# Fitting a helical minibinder to a CpsD/CapB family kinase

The surface this binder covers is a proline-rich stretch of a CpsD/CapB family tyrosine-protein kinase from an Actinomycetota bacterium. It consists mostly of loops, with a little helix at one edge. The binder, 66 residues long, meets it with its first and third helices.

Target sequence: MTSLAVFSPEDYTLATIAALTLASTRSTALVVDLDSRQQRWCGGRSLRHLVDEGPTGVDLRPVRSGVALLGNGGVEPYEARDILDALIGRWENVVLLLPGDLDVPVPSVPIRPHADPTLLTPFIRPAVYVRTGWSGPPVTPGPLVRRPSTSAVQRLMAGGLPAPGRWVRDWSAVWDIPWQ

Starting binder: SKEERLAYYYFSVLILKIQKKEKLSIDNADKYYKKYKKLIKKKGLNYEISLEEFIKILEIYINFYN

Folding the sequences together gives this model.
Amino acid sequence: MTSLAVFSPEDYTLATIAALTLASTRSTALVVDLDSRQQRWCGGRSLRHLVDEGPTGVDLRPVRSGVALLGNGGVEPYEARDILDALIGRWENVVLLLPGDLDVPVPSVPIRPHADPTLLTPFIRPAVYVRTGWSGPPVTPGPLVRRPSTSAVQRLMAGGLPAPGRWVRDWSAVWDIPWQ
Amino acid sequence: SKEERLAYYYFSVLILKIQKKEKLSIDNADKYYKKYKKLIKKKGLNYEISLEEFIKILEIYINFYN
């Protein structure tokens, strides 16, 4: 059982791509949206439902393999602490999608563009760097992953999952890094 | 500032070059710092990371790569 959080100091879209792609490299994973302002993935049960009504057996134990998405529904992270602990303790893999560098009960993975360092905020933590065509080294330690195509980004932002491919495989090794 | 950001970037350039050739060691921090100061001077920057901050960041690289 392994769980991670992801966030981006520069670009929430990169964090969303990272969360969905990381989850897709595992046979069974849950992606939880911890941004209380977001309306995505709320077509079924959301984190609001789990907090207000309590989790069901299906919420706590997947009945099939694949990636499940849990929308926020207007819940702040501090309201969901017990629910998050339960999900992390029961799901094989959980990815927490954070709106920023929040304190959560799992290691967090910063996601950053591999870009001109004069355009980036100072940041010393190891990170995953997404290629943009910049040729210099990353500004902190961390793996360098290929960028998705424009159509892949559109699919992911619409709530889809990435098709298998070389760029997706770059993300599978991220699970094996000892993040803090 | 742009000079501060570049100073941290040239730290990364230097340390990653060294890491490709040898295992990073905190015992070599003074040697690495001398090379860093030469690189900063060569690039014409007026800002440089202090030795104390250099060692702090070097430990992050060591922990990640070793």

All structures and changes in binding described here are predicted, not measured. Each trial makes one or two swaps in the best design so far and is compared with that design. Residues numbered above 100 belong to the target, and all others belong to the binder.

## The loop from Pro137 to Pro141

In the first trial, the variant with Tyr61Trp in helix 3 is predicted to bind more tightly than the starting design. Tyrosine lies against the target's Thr140 and Pro141 and forms a hydrogen bond to the backbone of Val139. Tryptophan gives up that bond but keeps both packing partners. Its broader ring may cover the loop well enough to outweigh the loss, and the swap is carried forward.

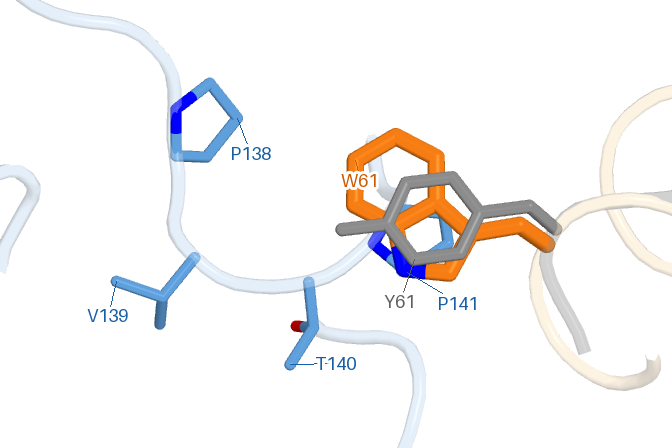
Tyr61Trp beside Pro138, Val139, Thr140 and Pro141, with the old side chain in gray, the new one in orange and the target's residues in blue. Only one of the repeated predictions is pictured each time, with dashes for its possible hydrogen bonds; the text counts only contacts that most of the models share.

Leu16Ser, in helix 1, appears favorable to predicted binding. Leucine rests on Pro137, whereas the small, polar serine hardly reaches it. The contacts do not explain the gain, though they suggest that this bit of packing is dispensable. Ser16 is kept.

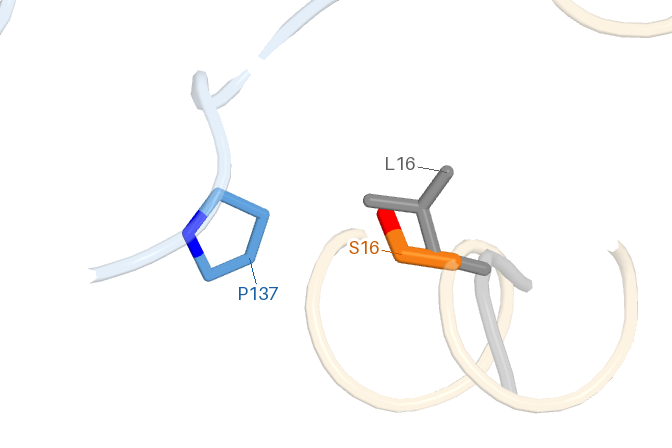
Leu16Ser near the target's Pro137.

For Ser12Asn, one turn back along the helix, the prediction is much poorer binding. Serine sits against Val139 and hydrogen-bonds to the backbone of Pro138. With asparagine, the binder cannot be placed reliably on the target. Both residues are polar, so a likely explanation is that the longer amide does not fit so close to the loop. Ser12 stays.

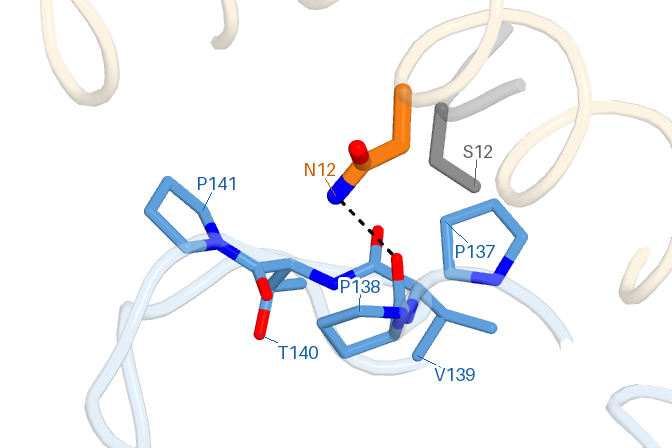
Ser12Asn alongside the target loop from Pro137 to Pro141.

With Tyr65His, near the end of helix 3, predicted affinity is lost. Tyrosine packs against Pro141, but histidine only grazes it. Aromatic faces pair well with proline rings, and the smaller, more polar imidazole probably makes a poorer partner. Tyr65 is retained.

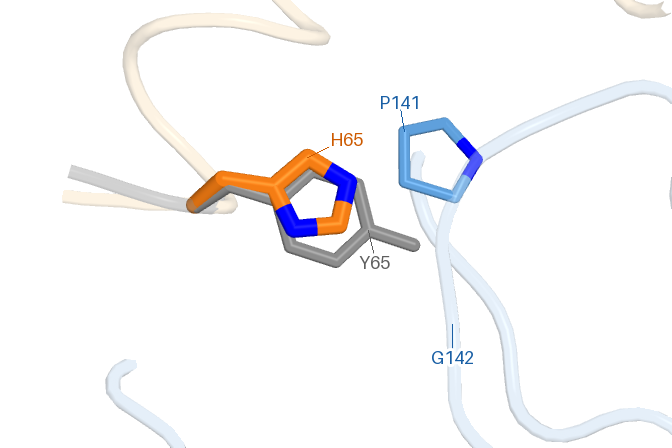
Tyr65His next to Pro141 and Gly142.

## Around Ile124 and Pro126

The computed verdict on Tyr8Ile, in helix 1, is that it makes little difference. Tyrosine brushes Ile124, and isoleucine brushes Val139 instead. Neither engages the target closely, which may be why they perform alike. The swap is not adopted.

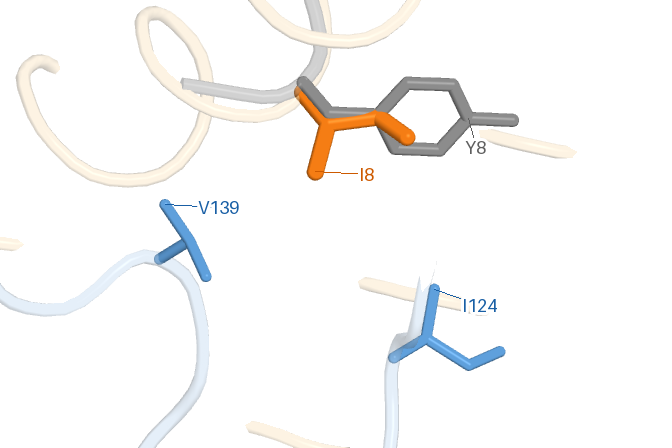
Tyr8Ile with the target's Ile124 and Val139.

With Ile60Phe, in helix 3, the binder is expected to bind far more loosely than the best design so far. Isoleucine nestles against Ile124, Pro126 and Pro141, while the phenylalanine variant has no dependable bound arrangement. Both side chains are hydrophobic, so shape is the likely problem: a long, rigid ring may not fit where a compact, branched group does. Ile60 stays.

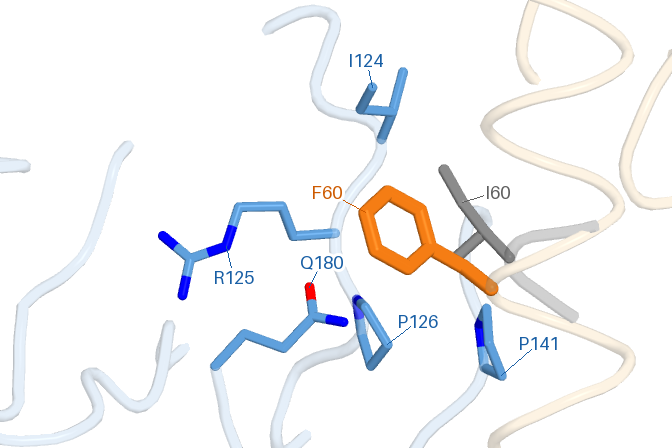
Ile60Phe among Ile124, Arg125, Pro126, Pro141 and Gln180.

## Helix 1 and the segment beginning at Pro117

Tyr9Gln appears strongly unfavorable to predicted binding. Tyrosine bridges two stretches of the target, touching Pro117 in one and Pro137 and Val139 in the other. With glutamine, the position of the binder becomes uncertain. A flexible, polar side chain presumably cannot replace a flat ring on this nonpolar patch, and Tyr9 remains.

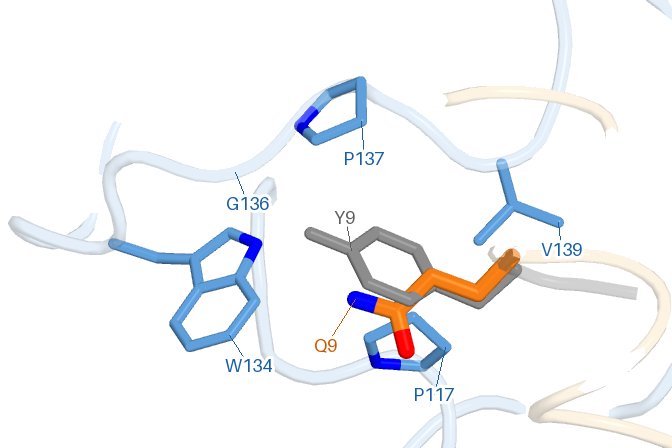
Tyr9Gln with Pro117, Trp134, Gly136, Pro137 and Val139.

For Leu6Thr, the expected result is poorer binding. Leucine leans on Thr118, in the helical edge of the site, and the shorter threonine scarcely meets it. The loss of nonpolar reach is a plausible cause, so the swap is dropped.

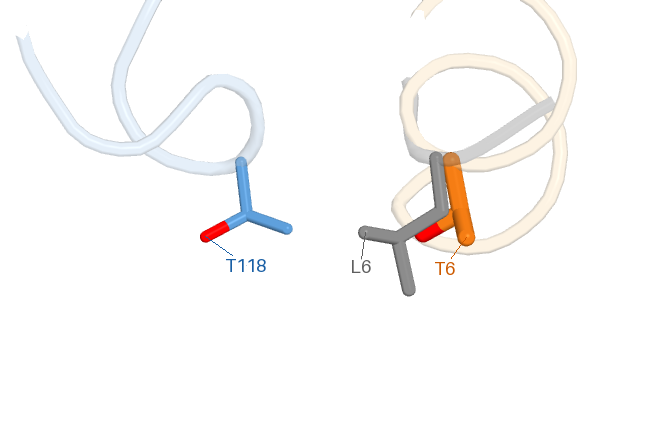
Leu6Thr opposite the target's Thr118.

As a result of Arg5Val, predicted affinity is gained. Arginine lies against Thr118 and hydrogen-bonds to its backbone. Valine cannot make that bond, but it packs against Pro117, Leu120, Thr121 and Pro122.

The binder's neighboring residues adjust as well. Glu4 and Tyr8 now reach Pro122, Leu6 reaches Pro117, and Lys2 leaves Thr118. A compact, nonpolar side chain seems to let helix 1 settle more closely along this segment. Val5 is carried forward.

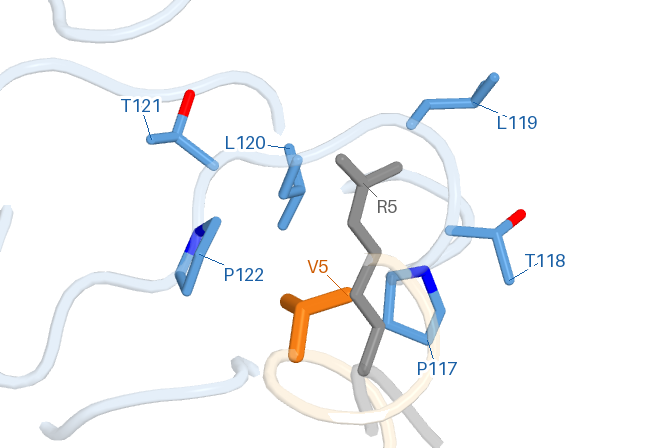
Arg5Val against the target segment from Pro117 to Pro122.

The next trial combines Leu6Ile and Tyr8Met, and the computed verdict is beneficial. Leu6 touches Pro117 and Thr118, while isoleucine keeps only Thr118. Tyr8 touches Pro122 and Ile124, and methionine keeps both and adds Phe123. Elsewhere, Tyr9 gains Gly136, Ser12 gains Pro137 and Trp61 gains Val139, although Ile57 loses Ile124.

Methionine's flexible chain may follow the loop more easily than a ring, but neither swap is tested alone, so the credit belongs to the pair. Both are kept.

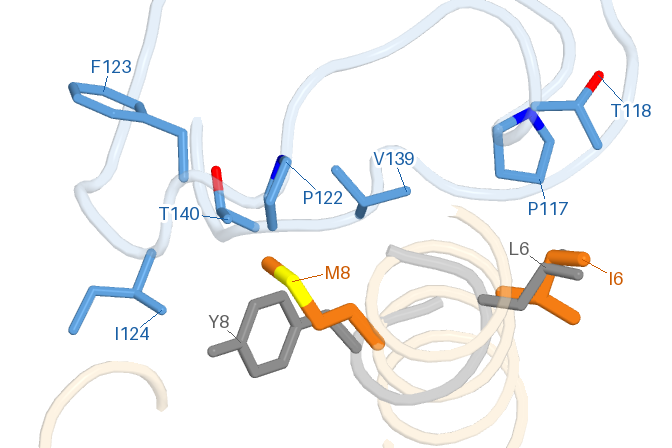
Leu6Ile and Tyr8Met with Pro117, Thr118, Pro122, Phe123, Ile124, Val139 and Thr140.

## The aromatic residues of helix 3

Trp61Tyr together with Phe64Trp gives far looser predicted binding than the best design so far. Beforehand, Trp61 covers Val139, Thr140 and Pro141, and Phe64 sits among Pro126, Pro141, Gly142 and Ile177. Afterward, Tyr61 lies on Pro137, and Trp64 meets Pro117, Trp134, Pro137 and Val139, the patch that Tyr9 ordinarily occupies. Tyr9 loses Gly136 and Val139, and Ser12 loses Pro137.

The binder has evidently shifted on the target. Since the starting design accommodates Tyr61, crowding by Trp64 is a reasonable suspicion, though this trial cannot separate the two. Neither swap is kept.

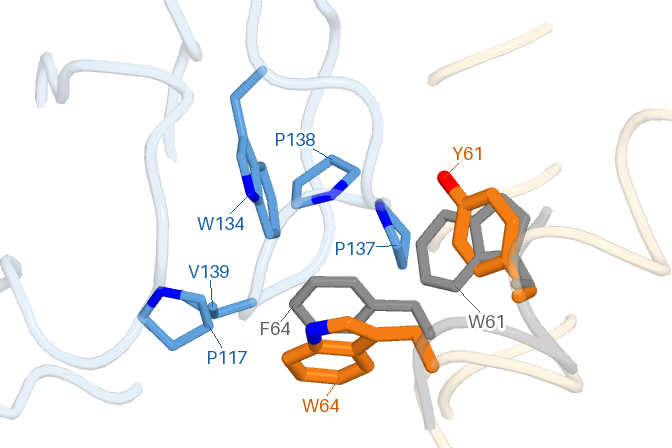
Trp61Tyr and Phe64Trp near Pro117, Trp134, Pro137, Pro138 and Val139, with the old binder laid onto the new pose.

## Along the binding face of helix 1

Val5Arg paired with Ser12Lys appears highly unfavorable to predicted binding. Val5 packs against Pro117, Leu120 and Thr121, while Ser12 touches Pro137 and Val139 and bonds to the Pro138 backbone. The double variant finds no convincing placement.

Both swaps put long, charged side chains where small ones fit. Earlier designs tolerate Arg5, and lysine may crowd position 12 as asparagine seems to, but their separate effects here are unknown. The pair is discarded.

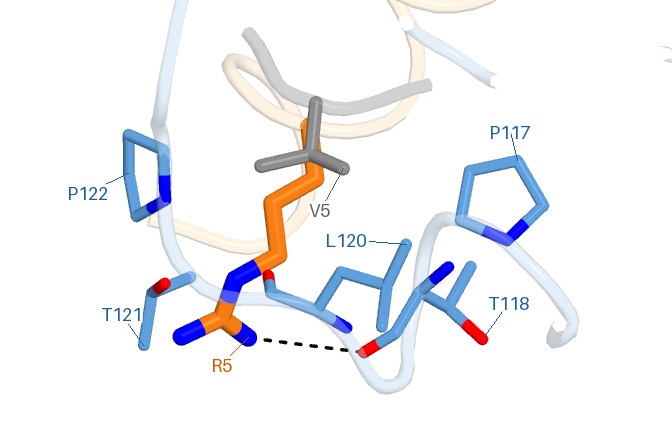
Val5Arg with Pro117, Thr118, Leu120, Thr121 and Pro122.

For Tyr9Arg combined with Tyr65Phe, the prediction is much poorer binding. Tyr9 by now contacts Pro117, Trp134, Gly136, Pro137 and Val139, and Tyr65 rests on Pro141. After the swaps, the modelled complex is too uncertain to yield contacts. Phenylalanine removes only a hydroxyl, whereas arginine replaces a ring with a charged chain. That makes position 9 the likelier source of trouble, without establishing it. Both tyrosines stay.

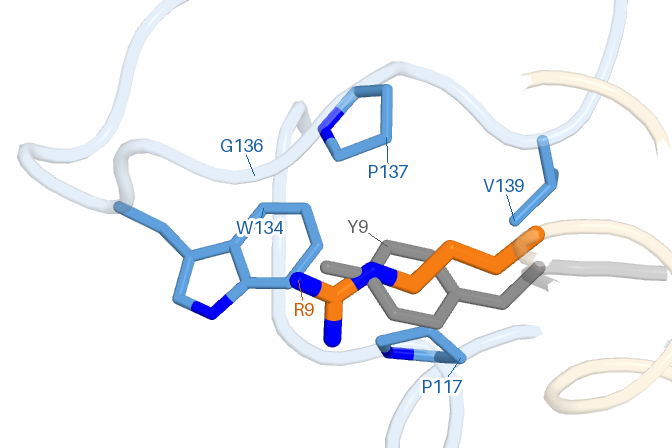
Tyr9Arg among Pro117, Trp134, Gly136, Pro137 and Val139.

With Glu4Pro, predicted affinity is neither appreciably gained nor lost. Both residues touch Pro122. Lys2 picks up a hydrogen bond to the Thr118 backbone, while Trp61 loses Val139. Proline is often tolerated in the first turn of a helix, and this contact apparently does not require a charge. Glu4 is left in place.

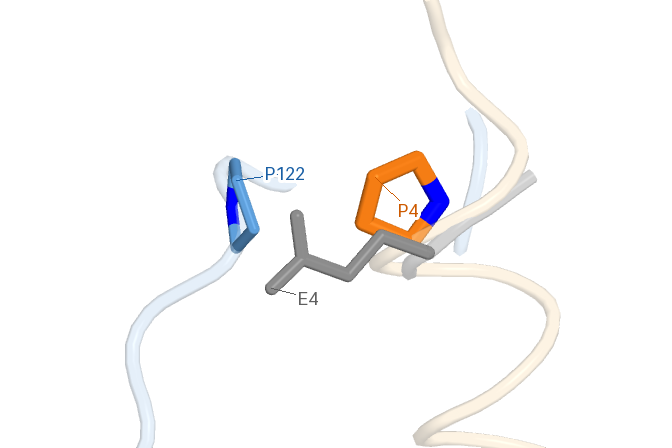
Glu4Pro beside the target's Pro122.

## Side chains flanking Val139

The computed verdict on Trp61Ser is detrimental. Tryptophan spans Val139, Thr140 and Pro141, but serine makes only a glancing contact with Pro141. Ser12 gains a hydrogen bond to the Val139 backbone, which apparently does not compensate. Tryptophan outperforms both tyrosine and serine here, suggesting that broad coverage of the loop is what counts. Trp61 remains.

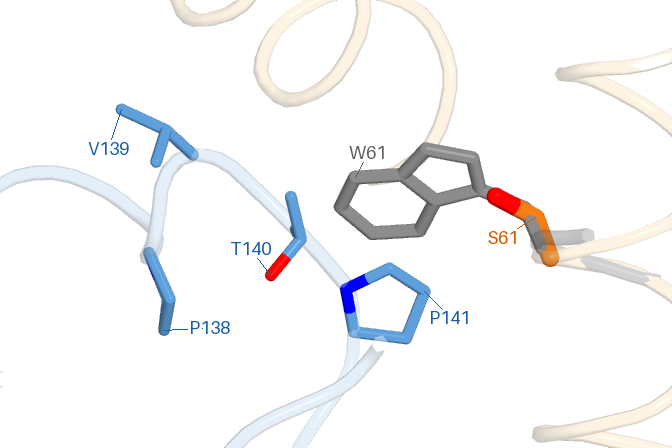
Trp61Ser beside Pro138, Val139, Thr140 and Pro141.

The variant with Tyr9Arg on its own is predicted to bind far more loosely than the best design so far. Arginine keeps tyrosine's contacts with Pro117 and Trp134 but gives up Gly136, Pro137 and Val139. Met8 also loses Pro122, and Trp61 loses Val139.

As with glutamine, a flexible, polar chain seems unable to bridge the patch. This swap could by itself account for the earlier result with Tyr65Phe, whose own effect remains unknown. Tyr9 is retained.

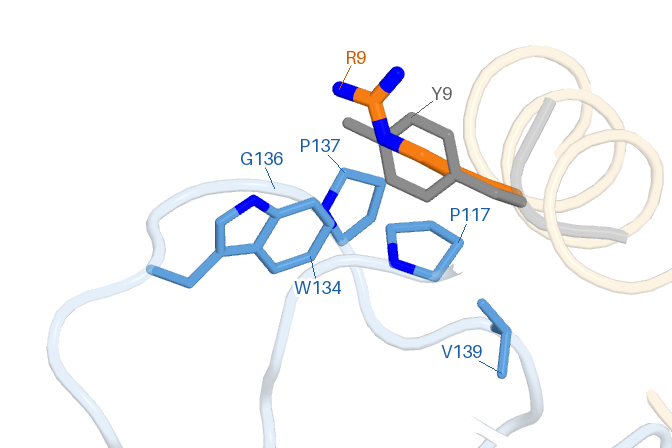
Tyr9Arg with the target's Pro117, Trp134, Gly136, Pro137 and Val139.

## The assembled interface

The best design overall carries Arg5Val, Leu6Ile, Tyr8Met, Leu16Ser and Tyr61Trp. It is predicted to bind far better than the starting design, and its interface is modelled with confidence.

Final binder: SKEEVIAMYYFSVLISKIQKKEKLSIDNADKYYKKYKKLIKKKGLNYEISLEEFIKILEIWINFYN

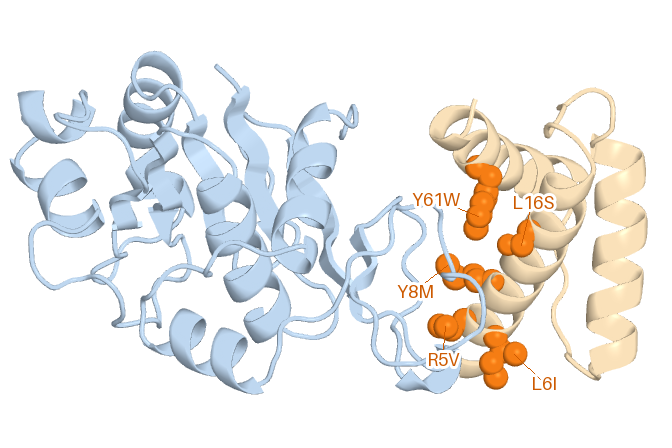
The whole final complex, with the target in pale blue, the binder in pale orange and the side chains that differ from the start as orange spheres.

## What this target wants from a binder

The predictions favor nonpolar side chains fitted closely to the target's proline-rich loops. On helix 1, they favor tyrosine at position 9, bridging Pro117 and the loop around Pro137, and a small serine at 12, bonded to the Pro138 backbone. Compact valine suits position 5. Isoleucine at 6 and methionine at 8 are favored as a pair, position 4 accepts glutamate or proline, and serine does better than leucine at 16.

On helix 3, the predictions favor residues that gather around Pro141: branched isoleucine at 60, broad tryptophan at 61 and tyrosine at 65. Phenylalanine at 64 also packs there, although it is never varied alone.

The changes to avoid are flexible polar or charged residues at 9, larger side chains at 12 and 60, and smaller, more polar ones at 6, 61 and 65. A hydrogen bond need not be preserved for its own sake: at positions 5 and 61, predicted binding improves when one is given up for a more nonpolar side chain.